Researcher: The target is an SCP domain-containing protein from Chitinophagaceae, and the binder is an antibody Fv.

Target: MVNDYRKTKKLAPLQNNAAIEYQARRHSMDMGTHRIPFGHQGLSFRIKYIQEKVPGATIVGENVAFGNLSAKAVVSGWIKSTEHRKNMEGNFKYTGIGVTRNMQNQLYFTQIFAR

Starting design: VH: EVQLVESGGGLVQPGGSLRLSCAASGFTYDDPIDNWVRQAPGKGLEWVGEIRSFELGATTHYAESVKGRFTISRDDSKNSLYLQMNSLKTEDTAVYYCARESYSKNSENGNIEDTYPWGQGTTVTVSS VL: DIVMTQTPLSLSVTPGQPASISCKSSQSLLVGNQYTFLNWVLQKPGQSPQRLIYEASKRDSGVPDRFSGSGSGTDFTLKISRVEAEDVGVYYCMQDLRYITFGQGTKLEIK

Here is the predicted structure of the unmutated complex.
């Protein structure tokens, strides 16, 4: 979905990365279980993890969302938000997404971008 | 909830060796980096080195002033951090602190919070 | 290596008056337009250091709201809106993007 948006802006597609996907899934699970509040708490660790595990990566961005939403609705919402759109259009090479459904039947989304 | 306590300081002659310990207590879910920081008498804070968790490759890094003389290690089974100091110089005289970048559970609300606890310090005096 | 430069190195403040401390880094501490690796640390007399502010502007738990941090990139400021007697000590800016480096410290005194 993010790569479809990037194509409309004539931007290069992003490659999935397993280390990034792992961190995105973990953060979505932590938010969904309320171990961590919705948002970007813990981002310093996720940045350092990705810098260590992804060769050459130095720049990291992160978008989060939650609710009873489809993936298309999440991407549409991020495009409408200036700060989230910056990550969607950013000069990145790699990405990973994590999705978790919690006990209240809410979905939590984390997408992480790296260069 | 995470607490750090340093020990092992003392008086040592130049060229001697000393091993400092830092005992950590409390749960940390994600605890990637431990640091040693020192403060010479009347001076500011100076970073000594770091050790990363096994998840981050267990690598160590040192300030140039101590490289080759100091070694940082960590024993996760004892929740302890160590600083082995060899070939000590008078300029190594300082209070040594351990500090941990940690994700720890707040005991009052159960939430995980970013914390950066510091120990109380242990004094190393290198003097002839 | 990232060099941190603090001004002033000493500050004498009448109780109830504001105080401001500046910190400049030799490299940007902002990653991804989302996280700034800048911290403020206070060492009170006879005590170990304690973190007050992280991510340039976020207060640690238990830190009074009279402390505020601002800035991004390379220029940062710590402000105390009304200095109290318990605020005395040495304030350090600290980067943790690439290892750790500290500013020289700012000694805050009550006059």
């Amino acid at each position: 979905m993010v790569n479809d948006y990037r194509k409309t802006k004539k931007l290069a597609p992003l490659q999935n990365n397993a280390a990034i996907e792992y961190q995105a899934r973990r953060h979505s699970m932590d938010m969904g279980t309320h171990r961590i509040p919705f948002g970007h708490q813990g981002l310093s660790f996720r940045i350092k993890y990705i810098q260590e595990k992804v060769p050459g990566a130095t720049i990291v961005g992160e978008n989060v969302a939650f609710g009873n939403l489809s993936a298309k609705a999440v991407v549409s919402g991020w495009i409408k938000s200036t700060e989230h759109r910056k990550n969607m259009e950013g000069n990145f090479k790699y990405t990973g997404i994590g999705v978790t459904r919690n006990m209240q039947n809410q979905l939590y989304f984390t997408q992480i971008f790296a260069r | 909830e995470v607490q750090l306590v340093e020990s092992g300081g003392g008086l040592v002659q130049p060229g001697g060796s000393l091993r400092l310990s830092c005992a950590a207590s409390g749960f940390t879910y994600d605890d990637p980096i431990d640091n040693w920081v020192r403060q010479a008498p009347g001076k500011g804070l100076e970073w000594v080195g770091e050790i990363r968790s096994f998840e981050l490759g267990a690598t160590t890094h040192y300030a140039e002033s101590v490289k080759g003389r100091f070694t940082i290690s960590r024993d996760d089974s004892k929740n302890s951090l160590y600083l082995q100091m060899n070939s000590l110089k008078t300029e190594d005289t300082a209070v040594y602190y351990c500090a941990r970048e940690s994700y720890s559970k707040n005991s009052e609300n159960g939430n995980i919070e970013d914390t950066y606890p510091w120990g109380q310090g242990t004094t190393v005096t290198v003097s002839s | 290596d990232i060099v941190m430069t603090q001004t002033p190195l000493s500050l004498s403040v009448t109780p109830g008056q504001p105080a401001s401390i500046s910190c400049k880094s030799s490299q940007s501490l902002l990653v991804g337009n989302q996280y700034t690796f800048l911290n403020w640390v206070l060492q009170k007399p006879g005590q170990s250091p304690q973190r007050l502010i992280y991510e340039a502007s976020k207060r640690d738990s238990g830190v009074p709201d009279r402390f505020s941090g601002s800035g991004s990139g390379t220029d940062f400021t710590l402000k105390i809106s009304r200095v109290e007697a318990e605020d005395v000590g040495v304030y350090y800016c600290m980067q943790d993007l690439r290892y750790i480096t500290f500013g020289q410290g700012t000694k805050l005194e009550i006059k």

What is the site like?

Modeller: It centres on a helix carrying S44, F45, I47, K48 and E52, with R26, a loop around Q41 and a strand around E62 nearby. All structures and binding outcomes here are computed predictions, not measurements. Numbering runs sequentially along each chain. Binder residues are marked heavy or light, and the rest are the target's.

Researcher: Heavy I112 rests against R35, and its backbone hydrogen-bonds to Q41. Is I to W at heavy position 112 better, worse or a tie?

Modeller: Worse, by prediction, so the start remains our template, the best design so far. The variant has no reliable pose, so contacts cannot explain why.

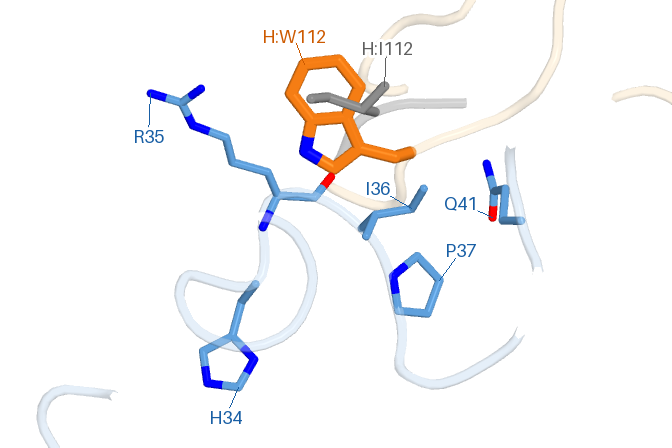
I to W at heavy 112, overlaid on the template's pose near R35, P37 and Q41, with the old side chain gray, the new orange and target residues blue. In every panel, a dashed line is a polar contact in that particular model; only those that persist from model to model count as bonds in the text.

Researcher: Heavy D30 and heavy E55 form salt bridges with R26, the latter also contacting Y49 and K53, while heavy Y103 hydrogen-bonds to the G42 backbone. Would three heavy substitutions together hurt: D to G at position 30, E to Q at 55 and Y to I at 103?

Modeller: No, they should help greatly, and this becomes the template. Heavy G30 and heavy Q55 only graze the target, but heavy I103 sits against Q41 and F45, and heavy I112 reaches P37. Better hydrophobic packing may outweigh the lost salt bridges, though no single substitution can take the credit.

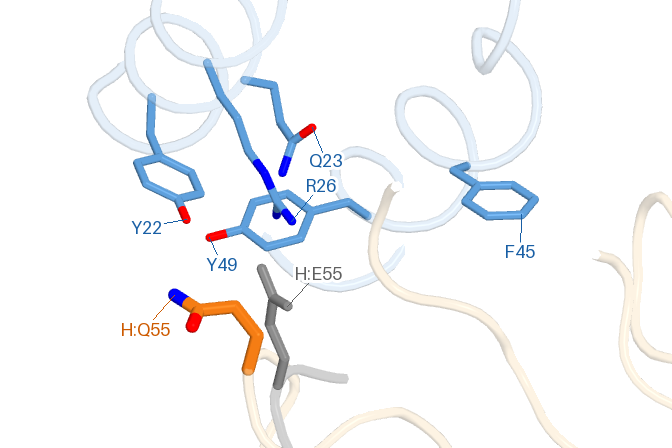
E to Q at heavy 55, with Y22, R26 and Y49.

Researcher: Heavy S53 has no consistent target contact. What happens with S to N at that position?

Modeller: Predicted binding weakens. The asparagine brushes F45 and nearby contacts rearrange, with heavy I112 losing its bond to Q41. The larger side chain may unsettle the fit.

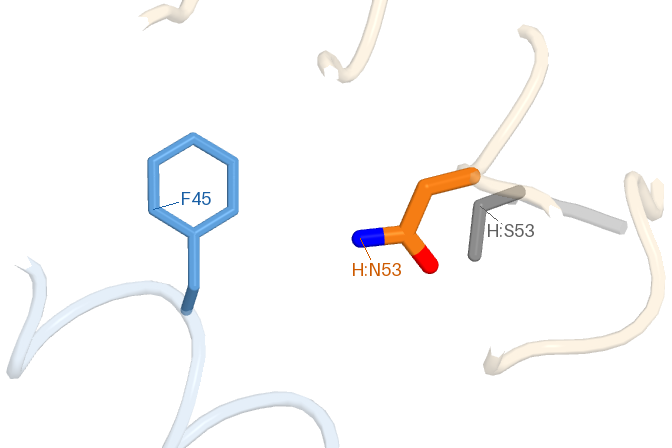
S to N at heavy 53, with F45.

Researcher: Heavy E101 hydrogen-bonds to S44 and lies against F45. E to M at heavy position 101: keep, cut or indifferent?

Modeller: Cut; modelled binding worsens. Methionine still meets F45 but loses the bond to S44, suggesting that this spot needs a polar tip.

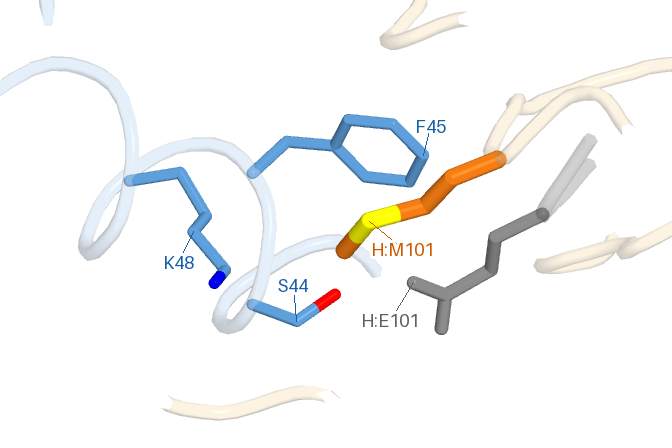
E to M at heavy 101, with S44, F45 and K48.

Researcher: Heavy Q55 skims Y22, Y49 and K53. Would Q to E at that position beat the template?

Modeller: Most likely, yes, and it becomes the template. The restored glutamate hydrogen-bonds to Y22, plausibly because a carboxylate accepts a bond from the tyrosine hydroxyl more strongly than an amide does.

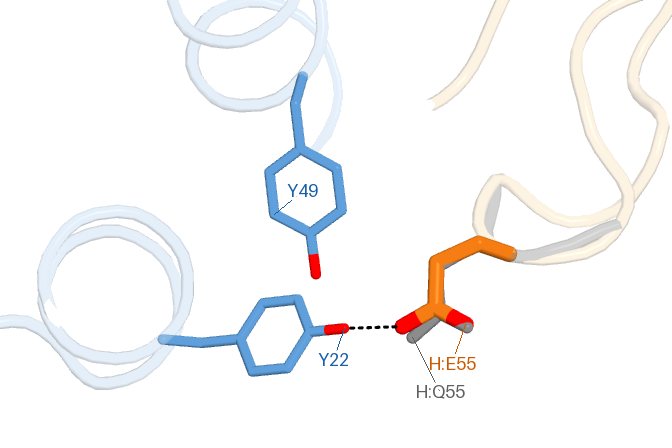
Q to E at heavy 55, with Y22 and Y49.

Researcher: Alongside that bond, heavy D31 forms a salt bridge with R26, and heavy P32 grazes F45. How would you tag D to T at heavy position 31, P to V at heavy 32 and E to W at heavy 55 together?

Modeller: Far worse in the prediction, with no dependable pose. Removing the acidic partners of R26 and Y22 could matter, but the effects cannot be separated.

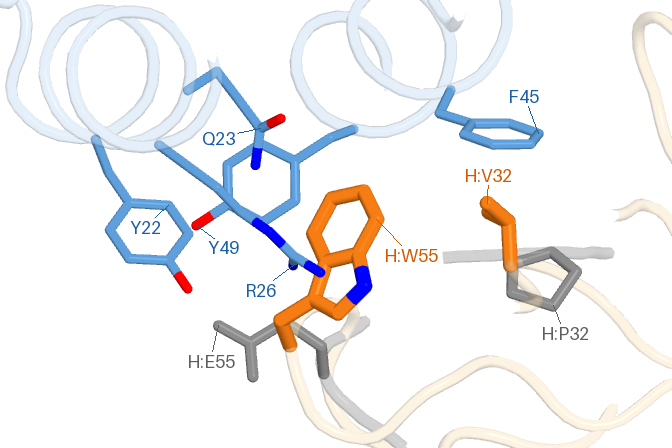
E to W at heavy 55 and P to V at heavy 32, with Y22, R26 and F45.

Researcher: Heavy D31 pairs with R26, heavy E113 brushes Q41, and light D96 holds K48 by a salt bridge and a backbone hydrogen bond. Is it likely to hurt if we combine D to R at heavy position 31, E to Q at heavy 113 and D to G at light 96?

Modeller: Yes, it is predicted to hurt. Heavy R31 hydrogen-bonds to Q23 but puts positive charge beside R26. Light G96 keeps only the backbone bond, and heavy Q113 still brushes Q41. Poorer charge matching is a plausible shared cause.

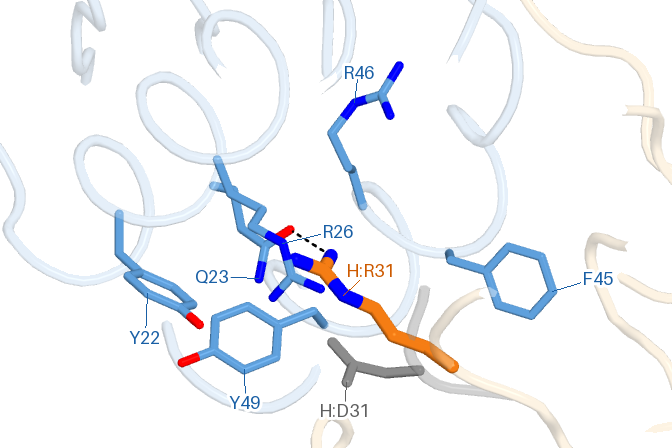
D to R at heavy 31, with Q23 and R26.

Researcher: Heavy I112 now lies against P37, its backbone bonded to Q41. What does I to W at heavy position 112 do on this template?

Modeller: Binding is expected to weaken. Tryptophan keeps those contacts and adds R35, so the contacts do not explain the loss.

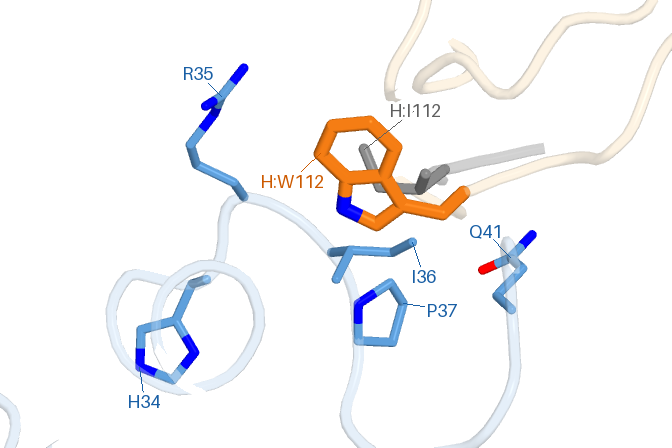
I to W at heavy 112, with R35, P37 and Q41.

Researcher: Light Q34 sits against G61 and E62, hydrogen-bonding to the E62 backbone and to N87. Your call on Q to L at light position 34?

Modeller: Cut; predicted binding worsens sharply, and no trustworthy pose emerges. Leucine is similar in size but cannot make the amide's hydrogen bonds, which is probably the cost.

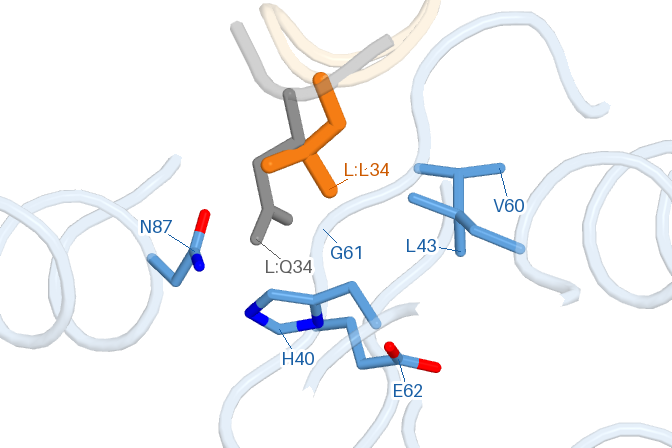
Q to L at light 34, with G61, E62 and N87.

Researcher: Heavy I103 contacts Q41 and F45. If built, would the variant with I to L at that position beat the template?

Modeller: Probably not; it is predicted to fall short. Leucine keeps F45 but trades Q41 for G42, while neighbouring contacts with S44 and P37 disappear. Isoleucine's branching may seat this loop better.

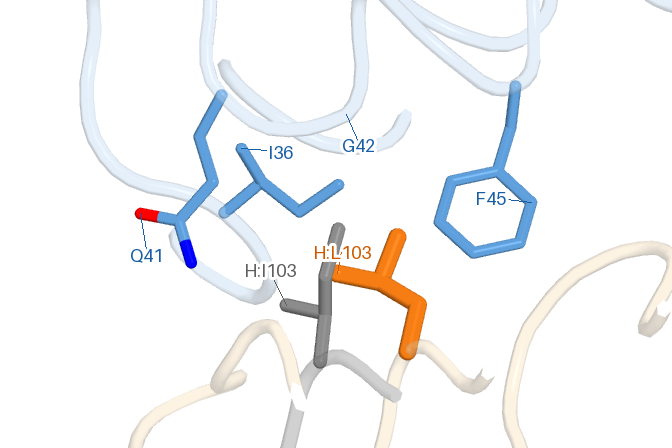
I to L at heavy 103, with Q41, G42 and F45.

Researcher: Take D to W at heavy position 31, the salt-bridge partner of R26. Better, worse or a tie?

Modeller: Far worse, as modelled. Tryptophan finds no lasting contact, and heavy E101 loses S44 and F45. Both the missing charge and the added bulk may contribute.

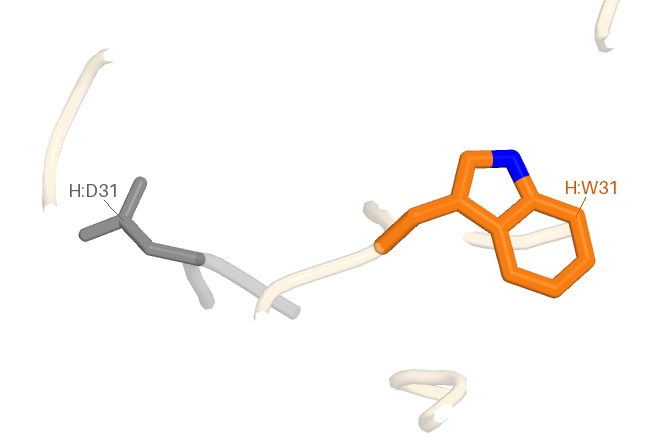
D to W at heavy 31, with the old binder overlaid on the new pose and no target residue close enough to draw.

Researcher: Would Q to I at light position 34, where glutamine bonds to E62 and N87, harm the interaction?

Modeller: Yes, the predicted harm is large. The pose is uncertain, but isoleucine, like leucine, lacks the polar groups this position seems to need.

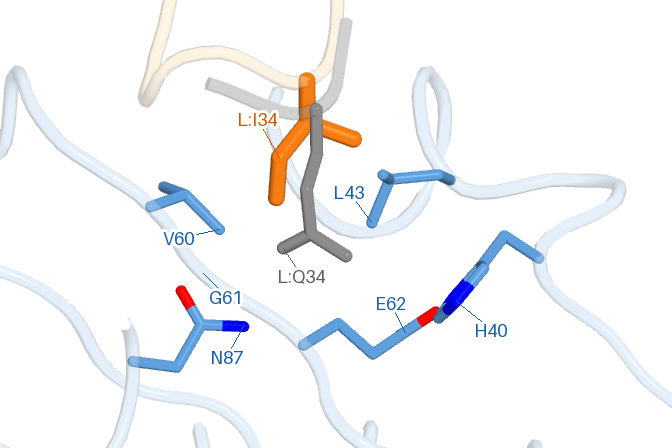
Q to I at light 34, with G61, E62 and N87.

Researcher: Light F37 nestles against S44, I47 and K48. What happens with F to W at that position?

Modeller: Computed binding gets much weaker, with no convincing placement. The larger ring may not fit against the helix.

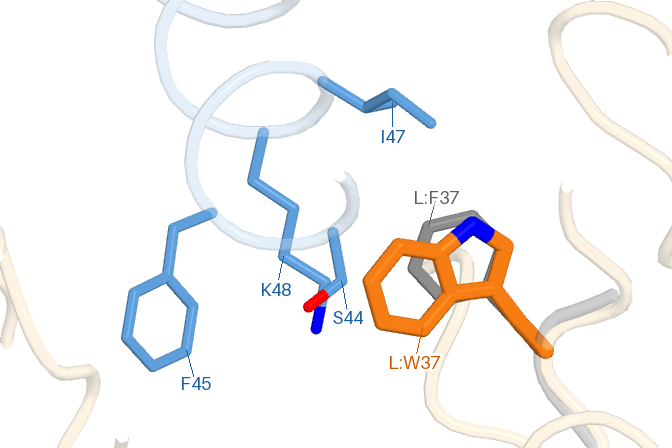
F to W at light 37, overlaid on the template's pose beside S44, I47 and K48.

Researcher: Heavy P32 only grazes F45. Keep or cut P to D at that position?

Modeller: Keep; predicted binding improves, making this the template. Aspartate also only grazes F45, but heavy D31 and heavy I33 now settle against that ring. Replacing proline may let the loop adjust, so the benefit looks indirect.

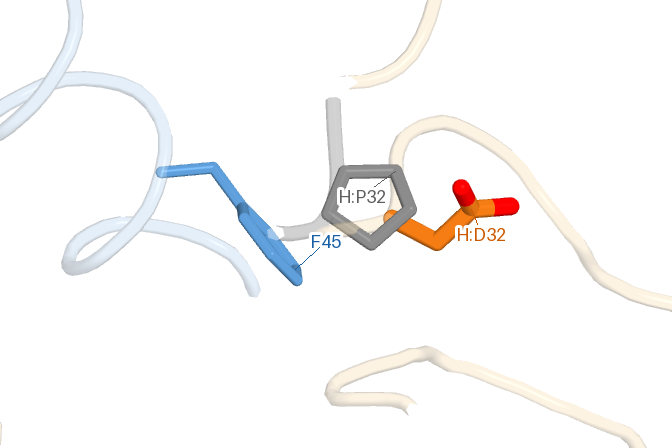
P to D at heavy 32, with F45.

Researcher: Heavy I103 now touches I36, Q41 and F45, heavy I112 contacts P37 and Q41, and light Q34 bonds to E62 and N87. Would I to L at heavy position 103, I to W at heavy 112 and Q to I at light 34 together beat the template?

Modeller: Probably not; the prediction falls far short. Heavy L103 loses F45, heavy W112 gains R35 but drops the Q41 bond, and light I34 exchanges its hydrogen bonds for contact with L43. These losses may add up.

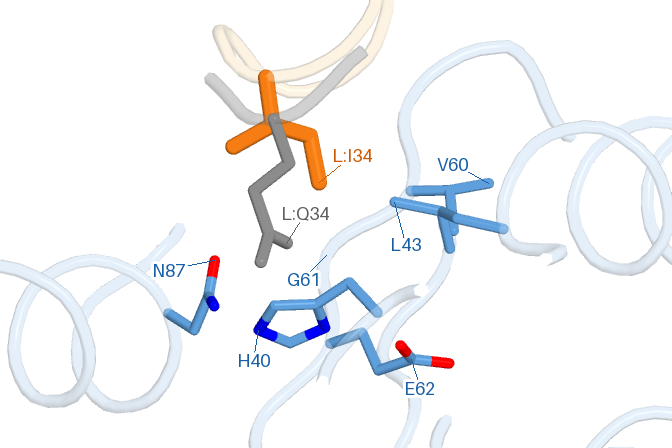
Q to I at light 34, with L43, E62 and N87.

Researcher: Heavy K105 makes no stable target contact. How would you tag K to R at that position?

Modeller: A predicted tie, so the template stays. Arginine finds no steady partner either, which may be why this charge-preserving substitution matters little.

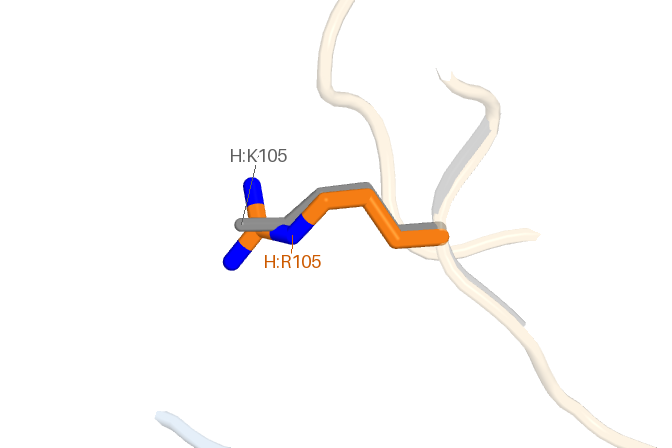
K to R at heavy 105, with no target residue close enough to draw.

Researcher: Light Q34 still bonds to E62 and N87. Is Q to I at light position 34, alone on this template, likely to hurt?

Modeller: Yes, predicted binding weakens. Isoleucine meets L43, and light G32 gains a backbone bond to V60, but these apparently cannot replace the glutamine's hydrogen bonds.

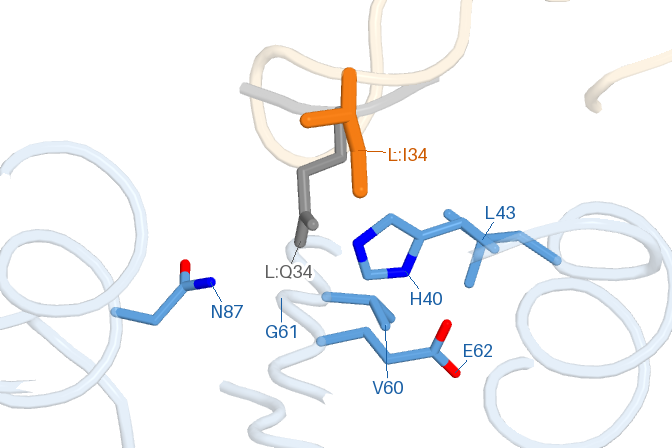
Q to I at light 34, with L43, V60, E62 and N87.

Researcher: Which design is best overall?

Modeller: The current template, which differs from the start by D to G at heavy position 30, P to D at heavy 32 and Y to I at heavy 103. It is predicted to bind far better than the start, with moderate confidence in the modelled interface.

Its sequence: VH: EVQLVESGGGLVQPGGSLRLSCAASGFTYGDDIDNWVRQAPGKGLEWVGEIRSFELGATTHYAESVKGRFTISRDDSKNSLYLQMNSLKTEDTAVYYCARESISKNSENGNIEDTYPWGQGTTVTVSS VL: DIVMTQTPLSLSVTPGQPASISCKSSQSLLVGNQYTFLNWVLQKPGQSPQRLIYEASKRDSGVPDRFSGSGSGTDFTLKISRVEAEDVGVYYCMQDLRYITFGQGTKLEIK

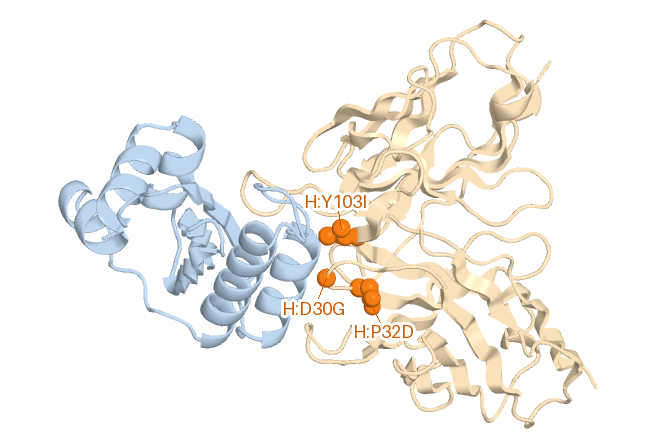
The whole final complex, with the target pale blue, the binder pale orange and side chains that differ from the start as orange spheres.

Researcher: What does this target want from a binder?

Modeller: The predictions favor closely fitted hydrophobic side chains among well-matched polar ones. That means isoleucine at heavy 103 against I36 and F45, isoleucine at heavy 112 against P37, and phenylalanine at light 37 against the helix. Among polar residues, they favor glutamine at light 34 for E62 and N87, aspartate at heavy 31 for R26, and glutamate at heavy 101 for S44 and K48. They also prefer glutamate to glutamine at heavy 55, and aspartate to proline at heavy 32. Heavy R52 pairs with E52, and light Y35 lies against L43 and I47, though no variant tests them.

The predictions argue against replacing those polar partners with hydrophobic residues, against tryptophan at heavy 31, heavy 112 or light 37, and against asparagine at heavy 53. Less certainly, they also disfavor positive charge beside R26.